The target is a DUF3102 domain-containing protein from Novosphingobium.

Target sequence: MNHEQRTKISNQLDPEWAARVVRTIGQIEADFYHAANHLSERLMTEGALAIEKLVKSPWAMVENEWTPQVLCPEWKMLRGVGTGDMWLEVSEISADEEDNEHTWIAAATRAGPTQLCVELMFRRGLQDAAEQIISDEKAIAALIKQGFMRDEASMALYIPIIIPAEKLAQGFEQNDLTPVAEPFSKAMAQAIIAKPALDKLLEQVRAGAKRA

Starting minibinder: MIREVDVEELSFGERMKVKRVLRKNGFNAKVEKVFAYKENPSSPESYAFLVKYEGKWFLAAKIGGKWHLFELN

A model of the two together, with the target as the first chain:
Amino acid sequence: MNHEQRTKISNQLDPEWAARVVRTIGQIEADFYHAANHLSERLMTEGALAIEKLVKSPWAMVENEWTPQVLCPEWKMLRGVGTGDMWLEVSEISADEEDNEHTWIAAATRAGPTQLCVELMFRRGLQDAAEQIISDEKAIAALIKQGFMRDEASMALYIPIIIPAEKLAQGFEQNDLTPVAEPFSKAMAQAIIAKPALDKLLEQVRAGAKRA
Amino acid sequence: MIREVDVEELSFGERMKVKRVLRKNGFNAKVEKVFAYKENPSSPESYAFLVKYEGKWFLAAKIGGKWHLFELN
Repeated sequence: MNHEQRTKISNQLDPEWAARVVRTIGQIEADFYHAANHLSERLMTEGALAIEKLVKSPWAMVENEWTPQVLCPEWKMLRGVGTGDMWLEVSEISADEEDNEHTWIAAATRAGPTQLCVELMFRRGLQDAAEQIISDEKAIAALIKQGFMRDEASMALYIPIIIPAEKLAQGFEQNDLTPVAEPFSKAMAQAIIAKPALDKLLEQVRAGAKRA
Repeated sequence: MIREVDVEELSFGERMKVKRVLRKNGFNAKVEKVFAYKENPSSPESYAFLVKYEGKWFLAAKIGGKWHLFELN
């Protein structure tokens, strides 16, 4: 490490801040663990319940998944193994390309580089074709009009789930997350309403995967 | 030592890390099995994940601080 590099590192560190972090590192790590595990899991559980109440035949939630996943019969694989060619999933979009740790609490409140969302997912064999088709703005114009956003780095299509931090905090203080679970079902309902446009997109993706 | 971990014993944060690794590598498949191991006795415990995709088995494991995906025969 040369002098310039050491000077740069030194200028980025505030000694009082660094000392404070060292003195409180145990609490910082405990709080992160609690947010990443206990608070996030409770939020997911309430969100999944809200989505479950919304989902009616012919739509179904996929059983035994770690996150809520919803599909309809037309989106199931035509051949092979697995549950779907395409489905809707509560997921997170991240601008962080490193393996940094994130929480759903931060993703839902937009406190960091991740965004909690209902994301349109494709099985691995369709992902290249989906990316190519979704990169064409004309192909997704109807979905954009219906509230989908496109992540420009990944070409993922999603509907944000946003919970203001103060409302989420109040939900935990009052031991009642029902009001903050509504954004989950609202986003999922919005995606479900877009089924005709999603069906058309899947048709194009399936056709594109065959030509590739 | 390598031992199988019941997937229901993973914390929520651990499950979300697994999902991110699989998604980064193009897998939107169920995790079939989880294994815990230490690279040496003094190392922190790490996880490896077994997934089945299109009739083939893959193992995702963190080696040297980075995630790798191995196709199994």

All structures and outcomes here are computed predictions, not laboratory measurements.

## Trial 1: S11P/F27I

S11->P/F27->I changes two binder loop residues: S11 hydrogen-bonds to target N37, and F27 rests against target R124. The pair is predicted to strengthen binding and becomes the parent. Both new side chains only graze the target, but binder K19, R23 and N25 gain polar contacts, so the benefit may come from how the first helix settles.

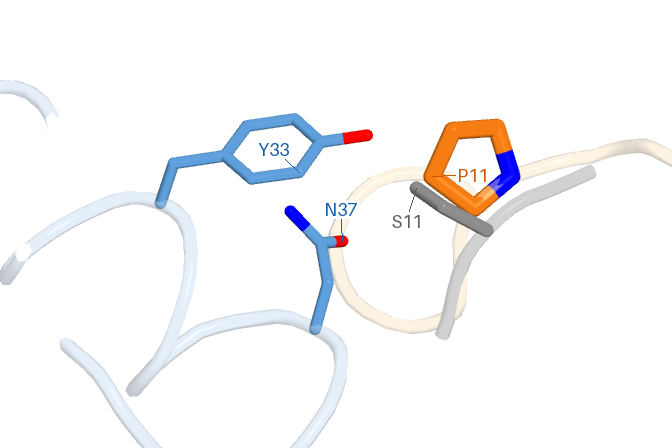
S11->P beside target Y33 and N37, with the old side chain gray, the new one orange and target residues blue. Dashes in these pictures mark polar contacts in a single prediction; only those that persist from model to model count as bonds in the text.

## Trial 2: F12E/R23K

F12->E/R23->K edits both ends of that helix. Binder F12 nestles among target N37, S40, E41, M44 and W104, while R23 meets target E89, S91, M121 and Q127. Binding is predicted to weaken sharply. K23 finds a salt bridge to target E119, but E12 loses target S40 and W104. Putting a charge in a partly hydrophobic pocket, beside target E41, is a likely cost.

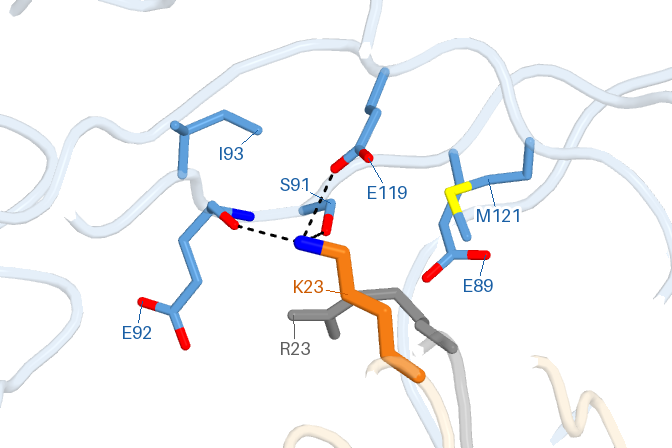
R23->K among target E89, S91, E92, E119 and M121.

## Trial 3: K17H/N28Y

Before K17->H/N28->Y, binder K17 forms a salt bridge with target E101, and N28 hydrogen-bonds to target Q69 while touching W87. The edits are predicted to weaken binding. H17 bonds to the backbone of target D99, and Y28 spreads over target W87, M121 and Q127, apparently too little to repay the lost polar contacts.

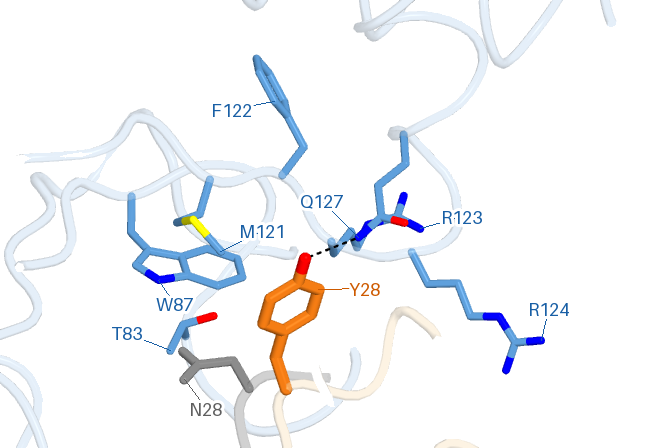
N28->Y near target W87, M121 and Q127.

## Trial 4: K19R/R20K

K19->R/R20->K swaps two basic helix residues. Binder K19 pairs with target E65 and E89 and touches W66; binder R20 pairs with target E92. The swap is predicted to strengthen binding and is carried forward. R19 keeps only the bridge to target E89, and K20 makes little contact, so the contacts do not explain the gain.

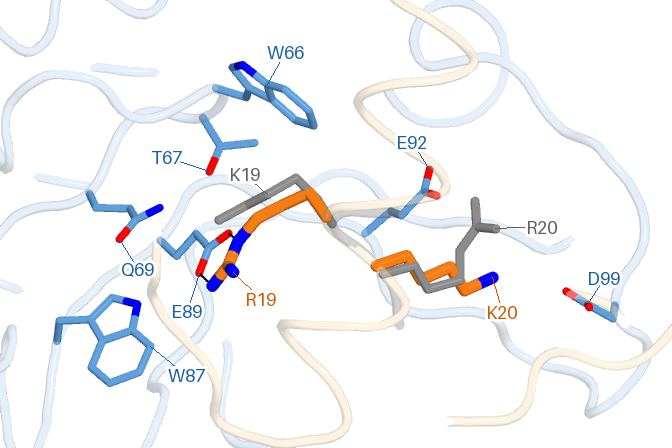
K19->R/R20->K with target W66, E89, E92 and D99.

## Trial 5: V18A/W67Y

V18->A/W67->Y shrinks a helix residue lying against target W66 and a strand residue that skims target D99. This variant is predicted to strengthen binding, making it the new parent. A18 still touches target W66, while Y67 has no lasting contact. Binder A29 gains a backbone hydrogen bond to that tryptophan, perhaps because alanine at 18 leaves it more room.

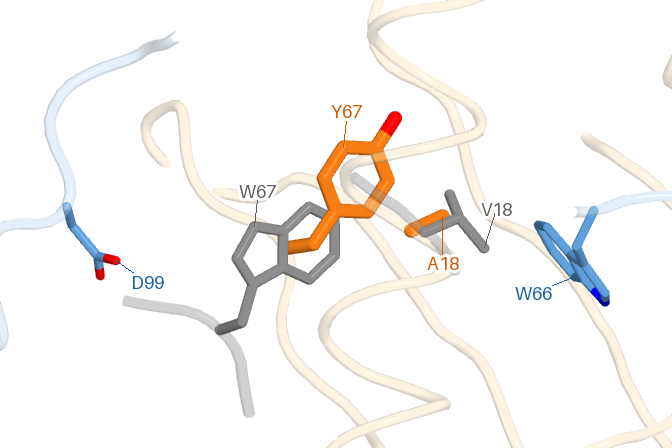
V18->A/W67->Y with target W66 and D99.

## Trial 6: R15Y/M16I

R15->Y/M16->I replaces helix neighbors: R15 pairs with target E41, and M16 lies across target W66, T67 and W104. Together they are predicted to weaken binding. Y15 trades the salt bridge for contact with target W66, and I16 reaches only target W104. A short, branched isoleucine may be unable to span what flexible methionine covers.

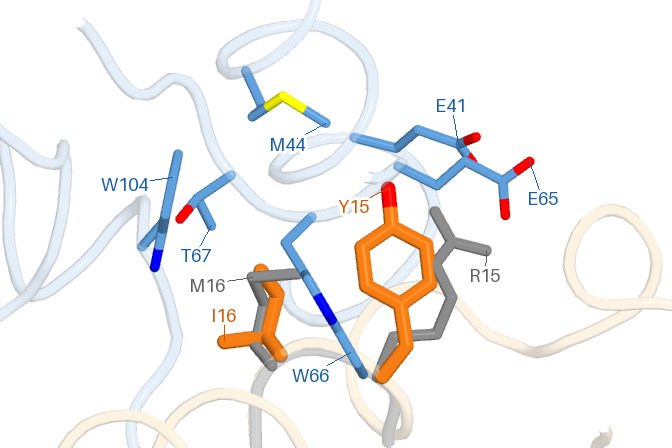
R15->Y/M16->I near target E41, W66, T67 and W104.

## Trial 7: V7K/L22V

In the parent, loop residue V7 touches target E65 and helix residue L22 leans on target W66. V7->K/L22->V is predicted to weaken binding greatly. K7 adds a salt bridge to target E65, but V22 scarcely reaches the tryptophan. The new charge pair probably cannot make up for the lost hydrophobic cover.

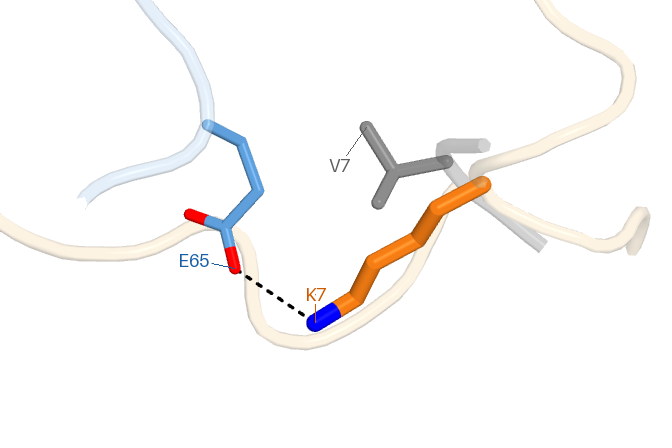
V7->K beside target E65.

## Trial 8: R19D/K62E

R19->D/K62->E reverses two binder charges. R19 touches target W66 and pairs with E89, while binder K62, on a strand, has no stable target contact. The reversal is predicted to weaken binding severely. D19 stays against the tryptophan but loses the salt bridge, and repulsion from target E89 plausibly adds to the penalty.

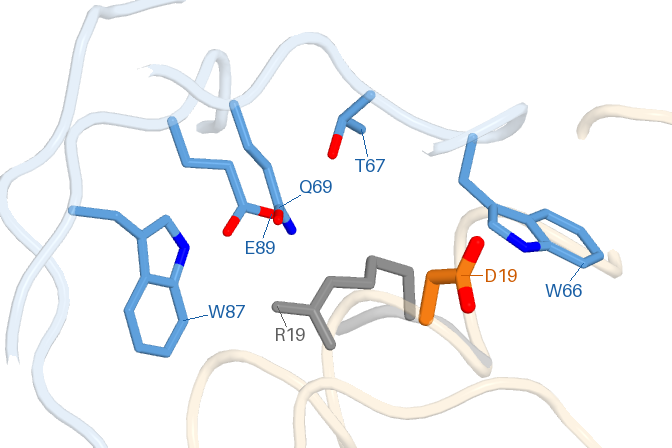
R19->D near target W66, W87 and E89.

## Trial 9: E14R/L69Y

E14->R/L69->Y alters the interface rim, where helix residue E14 brushes target N37 and strand residue L69 brushes target R124. Binding is predicted to weaken by a wide margin. The replacements make equally faint contacts, leaving the cause unclear. It may be indirect, since binder N25 loses its hydrogen bonds to target R124 and binder A18 leaves target W66.

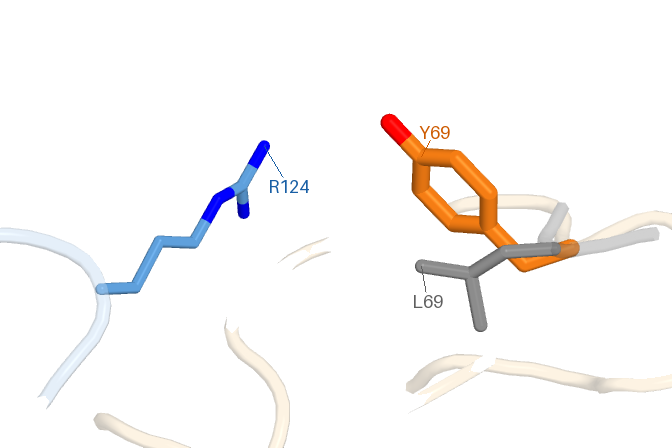
L69->Y beside target R124.

## Trial 10: K17R/R19F

K17->R/R19->F changes the binder's salt-bridge partners for target E101 and E89, respectively. The combination is predicted to weaken binding. R17 preserves its bridge, whereas F19 touches only target W66, and binder F12 and M16 slip off target W104. The missing charge at 19 is the likelier cause.

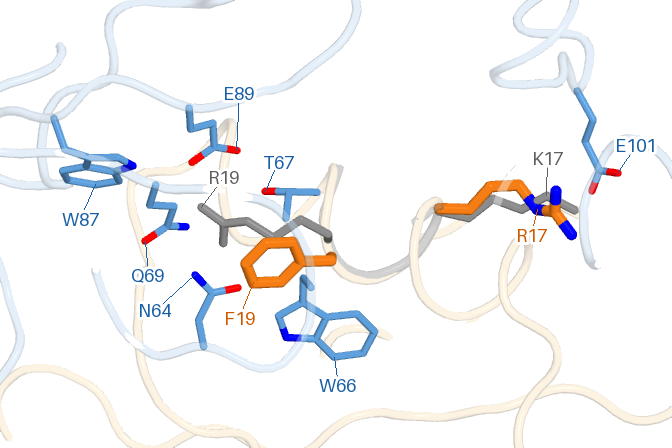
K17->R/R19->F with target W66, E89 and E101.

## Trial 11: R19F/F49I

R19->F/F49->I combines the same edit at 19 with one on a binder strand, where F49 also touches target W66. These edits are predicted to weaken binding. F19 meets target E65 and W66 without bridging to E89, and binder I49 has no lasting contact. Binder M16 and A18 leave the tryptophan too, suggesting a looser pocket around it.

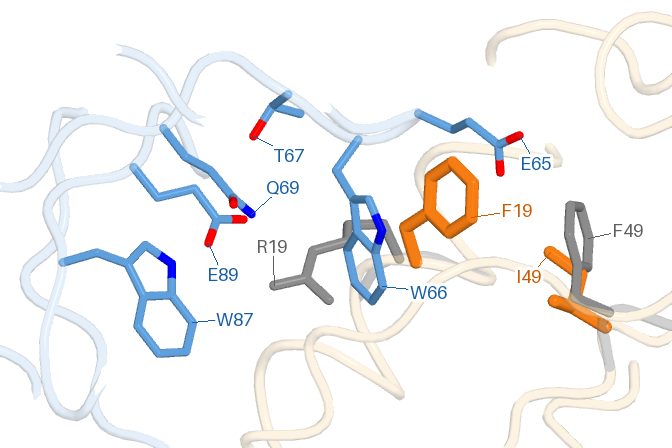
R19->F/F49->I near target E65, W66 and E89.

## Trial 12: V7L/G13K

V7->L/G13->K enlarges binder V7, which touches target E65, and G13, whose backbone bonds to target N37. Predicted binding is about unchanged, and the parent stays. L7 keeps its contact, while K13 adds target F32, A36 and a salt bridge to E101. Binder K17 no longer lies against that glutamate, so gains and losses may cancel.

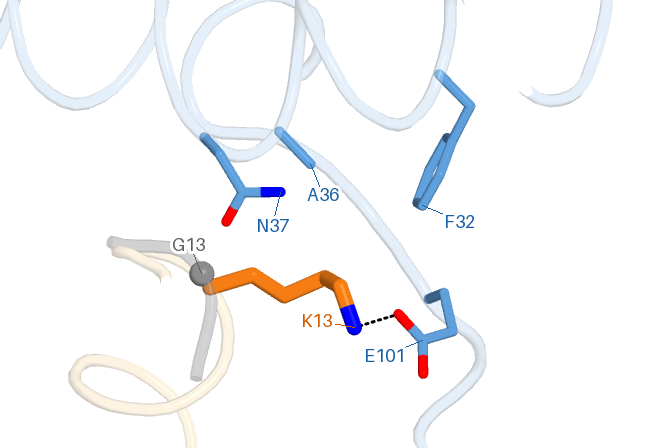
G13->K among target F32, A36, N37 and E101.

## Trial 13: R15Y/R23L

R15->Y/R23->L replaces two helix arginines. R15 pairs with target E41; R23 pairs with target E119, bonds to the E92 backbone and touches S91 and M121. The change is predicted to weaken binding substantially. Y15 rests on target W66 and L23 on target E89, with both bridges gone. These acidic patches appear to favor positive partners.

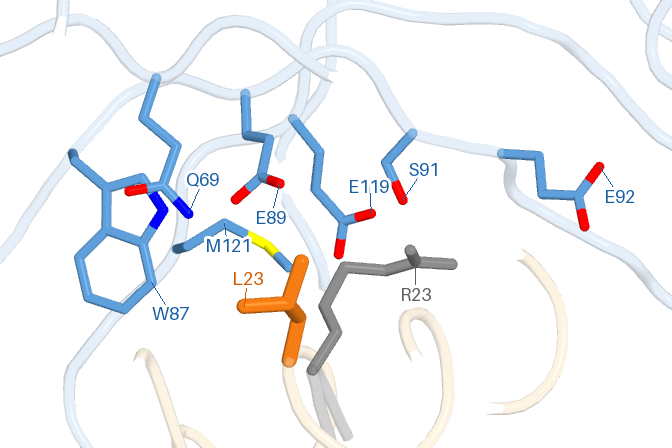
R23->L among target E89, S91, E92, E119 and M121.

## Trial 14: P11Q/K17F

Binder P11 sits lightly by target Y33 and N37, and binder K17 pairs with target E101. With P11->Q/K17->F, binding is predicted to weaken. Q11 makes fuller contact with target N37, but F17 finds no stable partner, which points to the lost salt bridge as a possible cause.

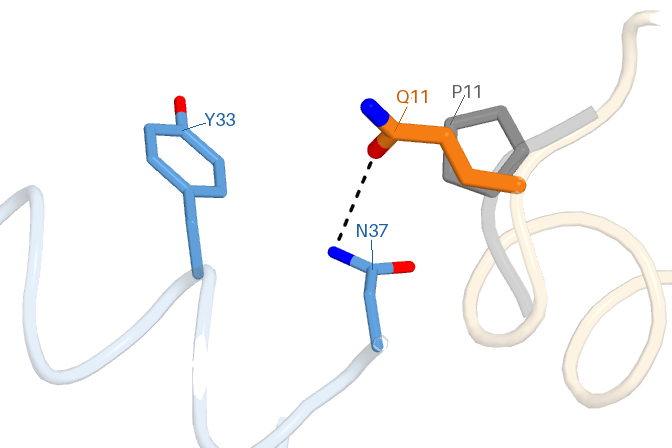
P11->Q beside target Y33 and N37.

## Trial 15: R19K/L22R

R19->K/L22->R changes two helix residues touching target W66, the first also paired with target E89. The pair is predicted to weaken binding markedly. K19 keeps both contacts and adds target E65 and T67, yet R22 hardly meets the tryptophan and binder A18 loses it. As in trial 7, extra polar contacts seem a poor substitute for leucine's fit.

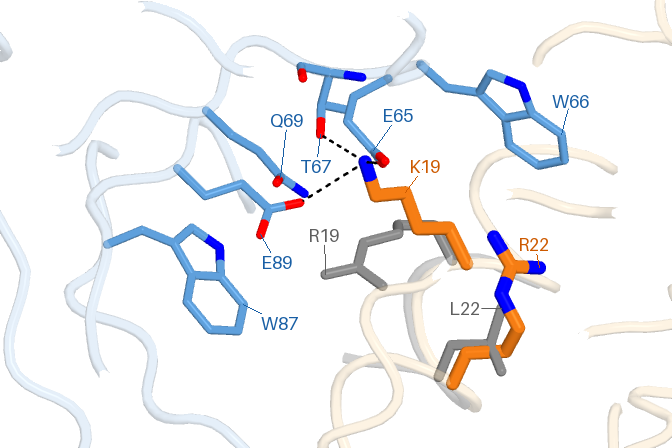
R19->K/L22->R with target E65, W66, T67 and E89.

## Trial 16: E14D/E54D

E14->D/E54->D shortens two binder acids: E14 grazes target N37, and loop residue E54 grazes target M77 and R123. Binding is predicted to stay much the same, so the parent is retained. Neither aspartate holds a target contact, and there was probably little to lose.

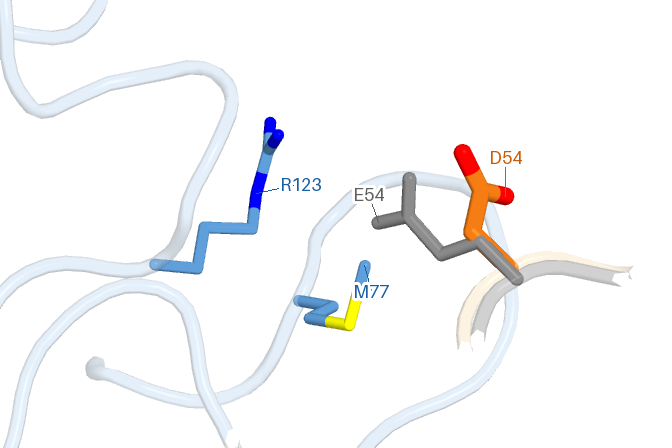
E54->D near target M77 and R123.

## Trial 17: R19Y/A29L

R19->Y/A29->L replaces the arginine spanning target W66 and E89, and a loop alanine whose backbone bonds to target W66. The edits are predicted to weaken binding considerably. Y19 hydrogen-bonds to target Q69 and E89, and L29 keeps its backbone bond while reaching target G82 and T83. Neutral hydrogen bonds may not replace the salt bridge, or the larger loop residue may shift the binder.

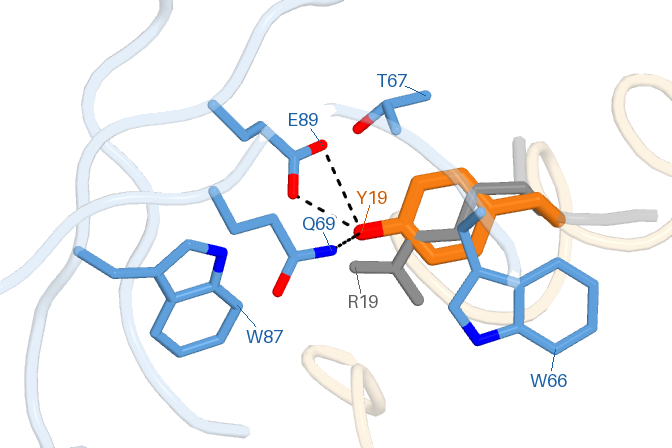
R19->Y among target W66, T67, Q69 and E89.

## What this target wants

The best design is the trial 5 variant, carrying S11->P/V18->A/K19->R/R20->K/F27->I/W67->Y. It is predicted to bind far more strongly than the start, and its interface is modelled with confidence.

Final sequence: MIREVDVEELPFGERMKARKVLRKNGINAKVEKVFAYKENPSSPESYAFLVKYEGKWFLAAKIGGKYHLFELN

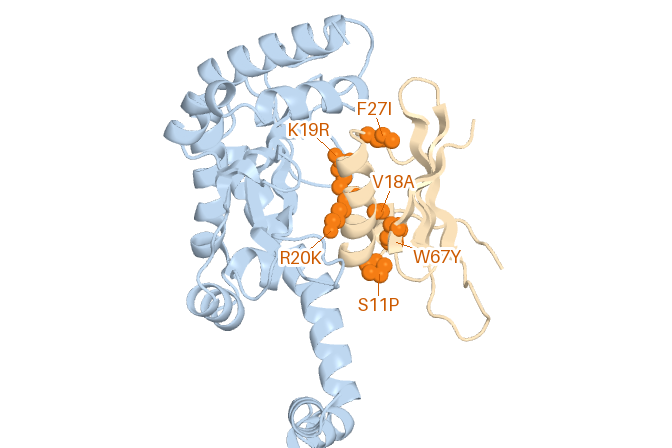
The final complex, with the target pale blue, the binder pale orange and side chains that differ from the start as orange spheres.

Every trial pairs two edits, so each position's role is an inference. The predictions favor a binder helix with two hydrophobic anchors. In one, aromatic F12 and flexible M16 meet target W104. In the other, binder M16, a small A18 and a full-length L22 surround target W66, helped by binder V31 and F49.

Around these anchors, the predictions favor positive side chains facing the target's acids: binder R15, K17, R19, K20 and R23 pair with target E41, E101, E89, D99 and E119, respectively. Every variant that replaces R19 is predicted to bind less well. Binder N25 and N28 add hydrogen bonds, the first to target R124 and the second to target Q69 and T83.

The predictions argue against an acid at binder position 12 or 19, aromatic rings in place of the salt-bridging residues, and a shorter or charged residue at 22. Conservative edits at 7, 14 and 54 appear tolerated, but added contacts alone are no guarantee of stronger predicted binding.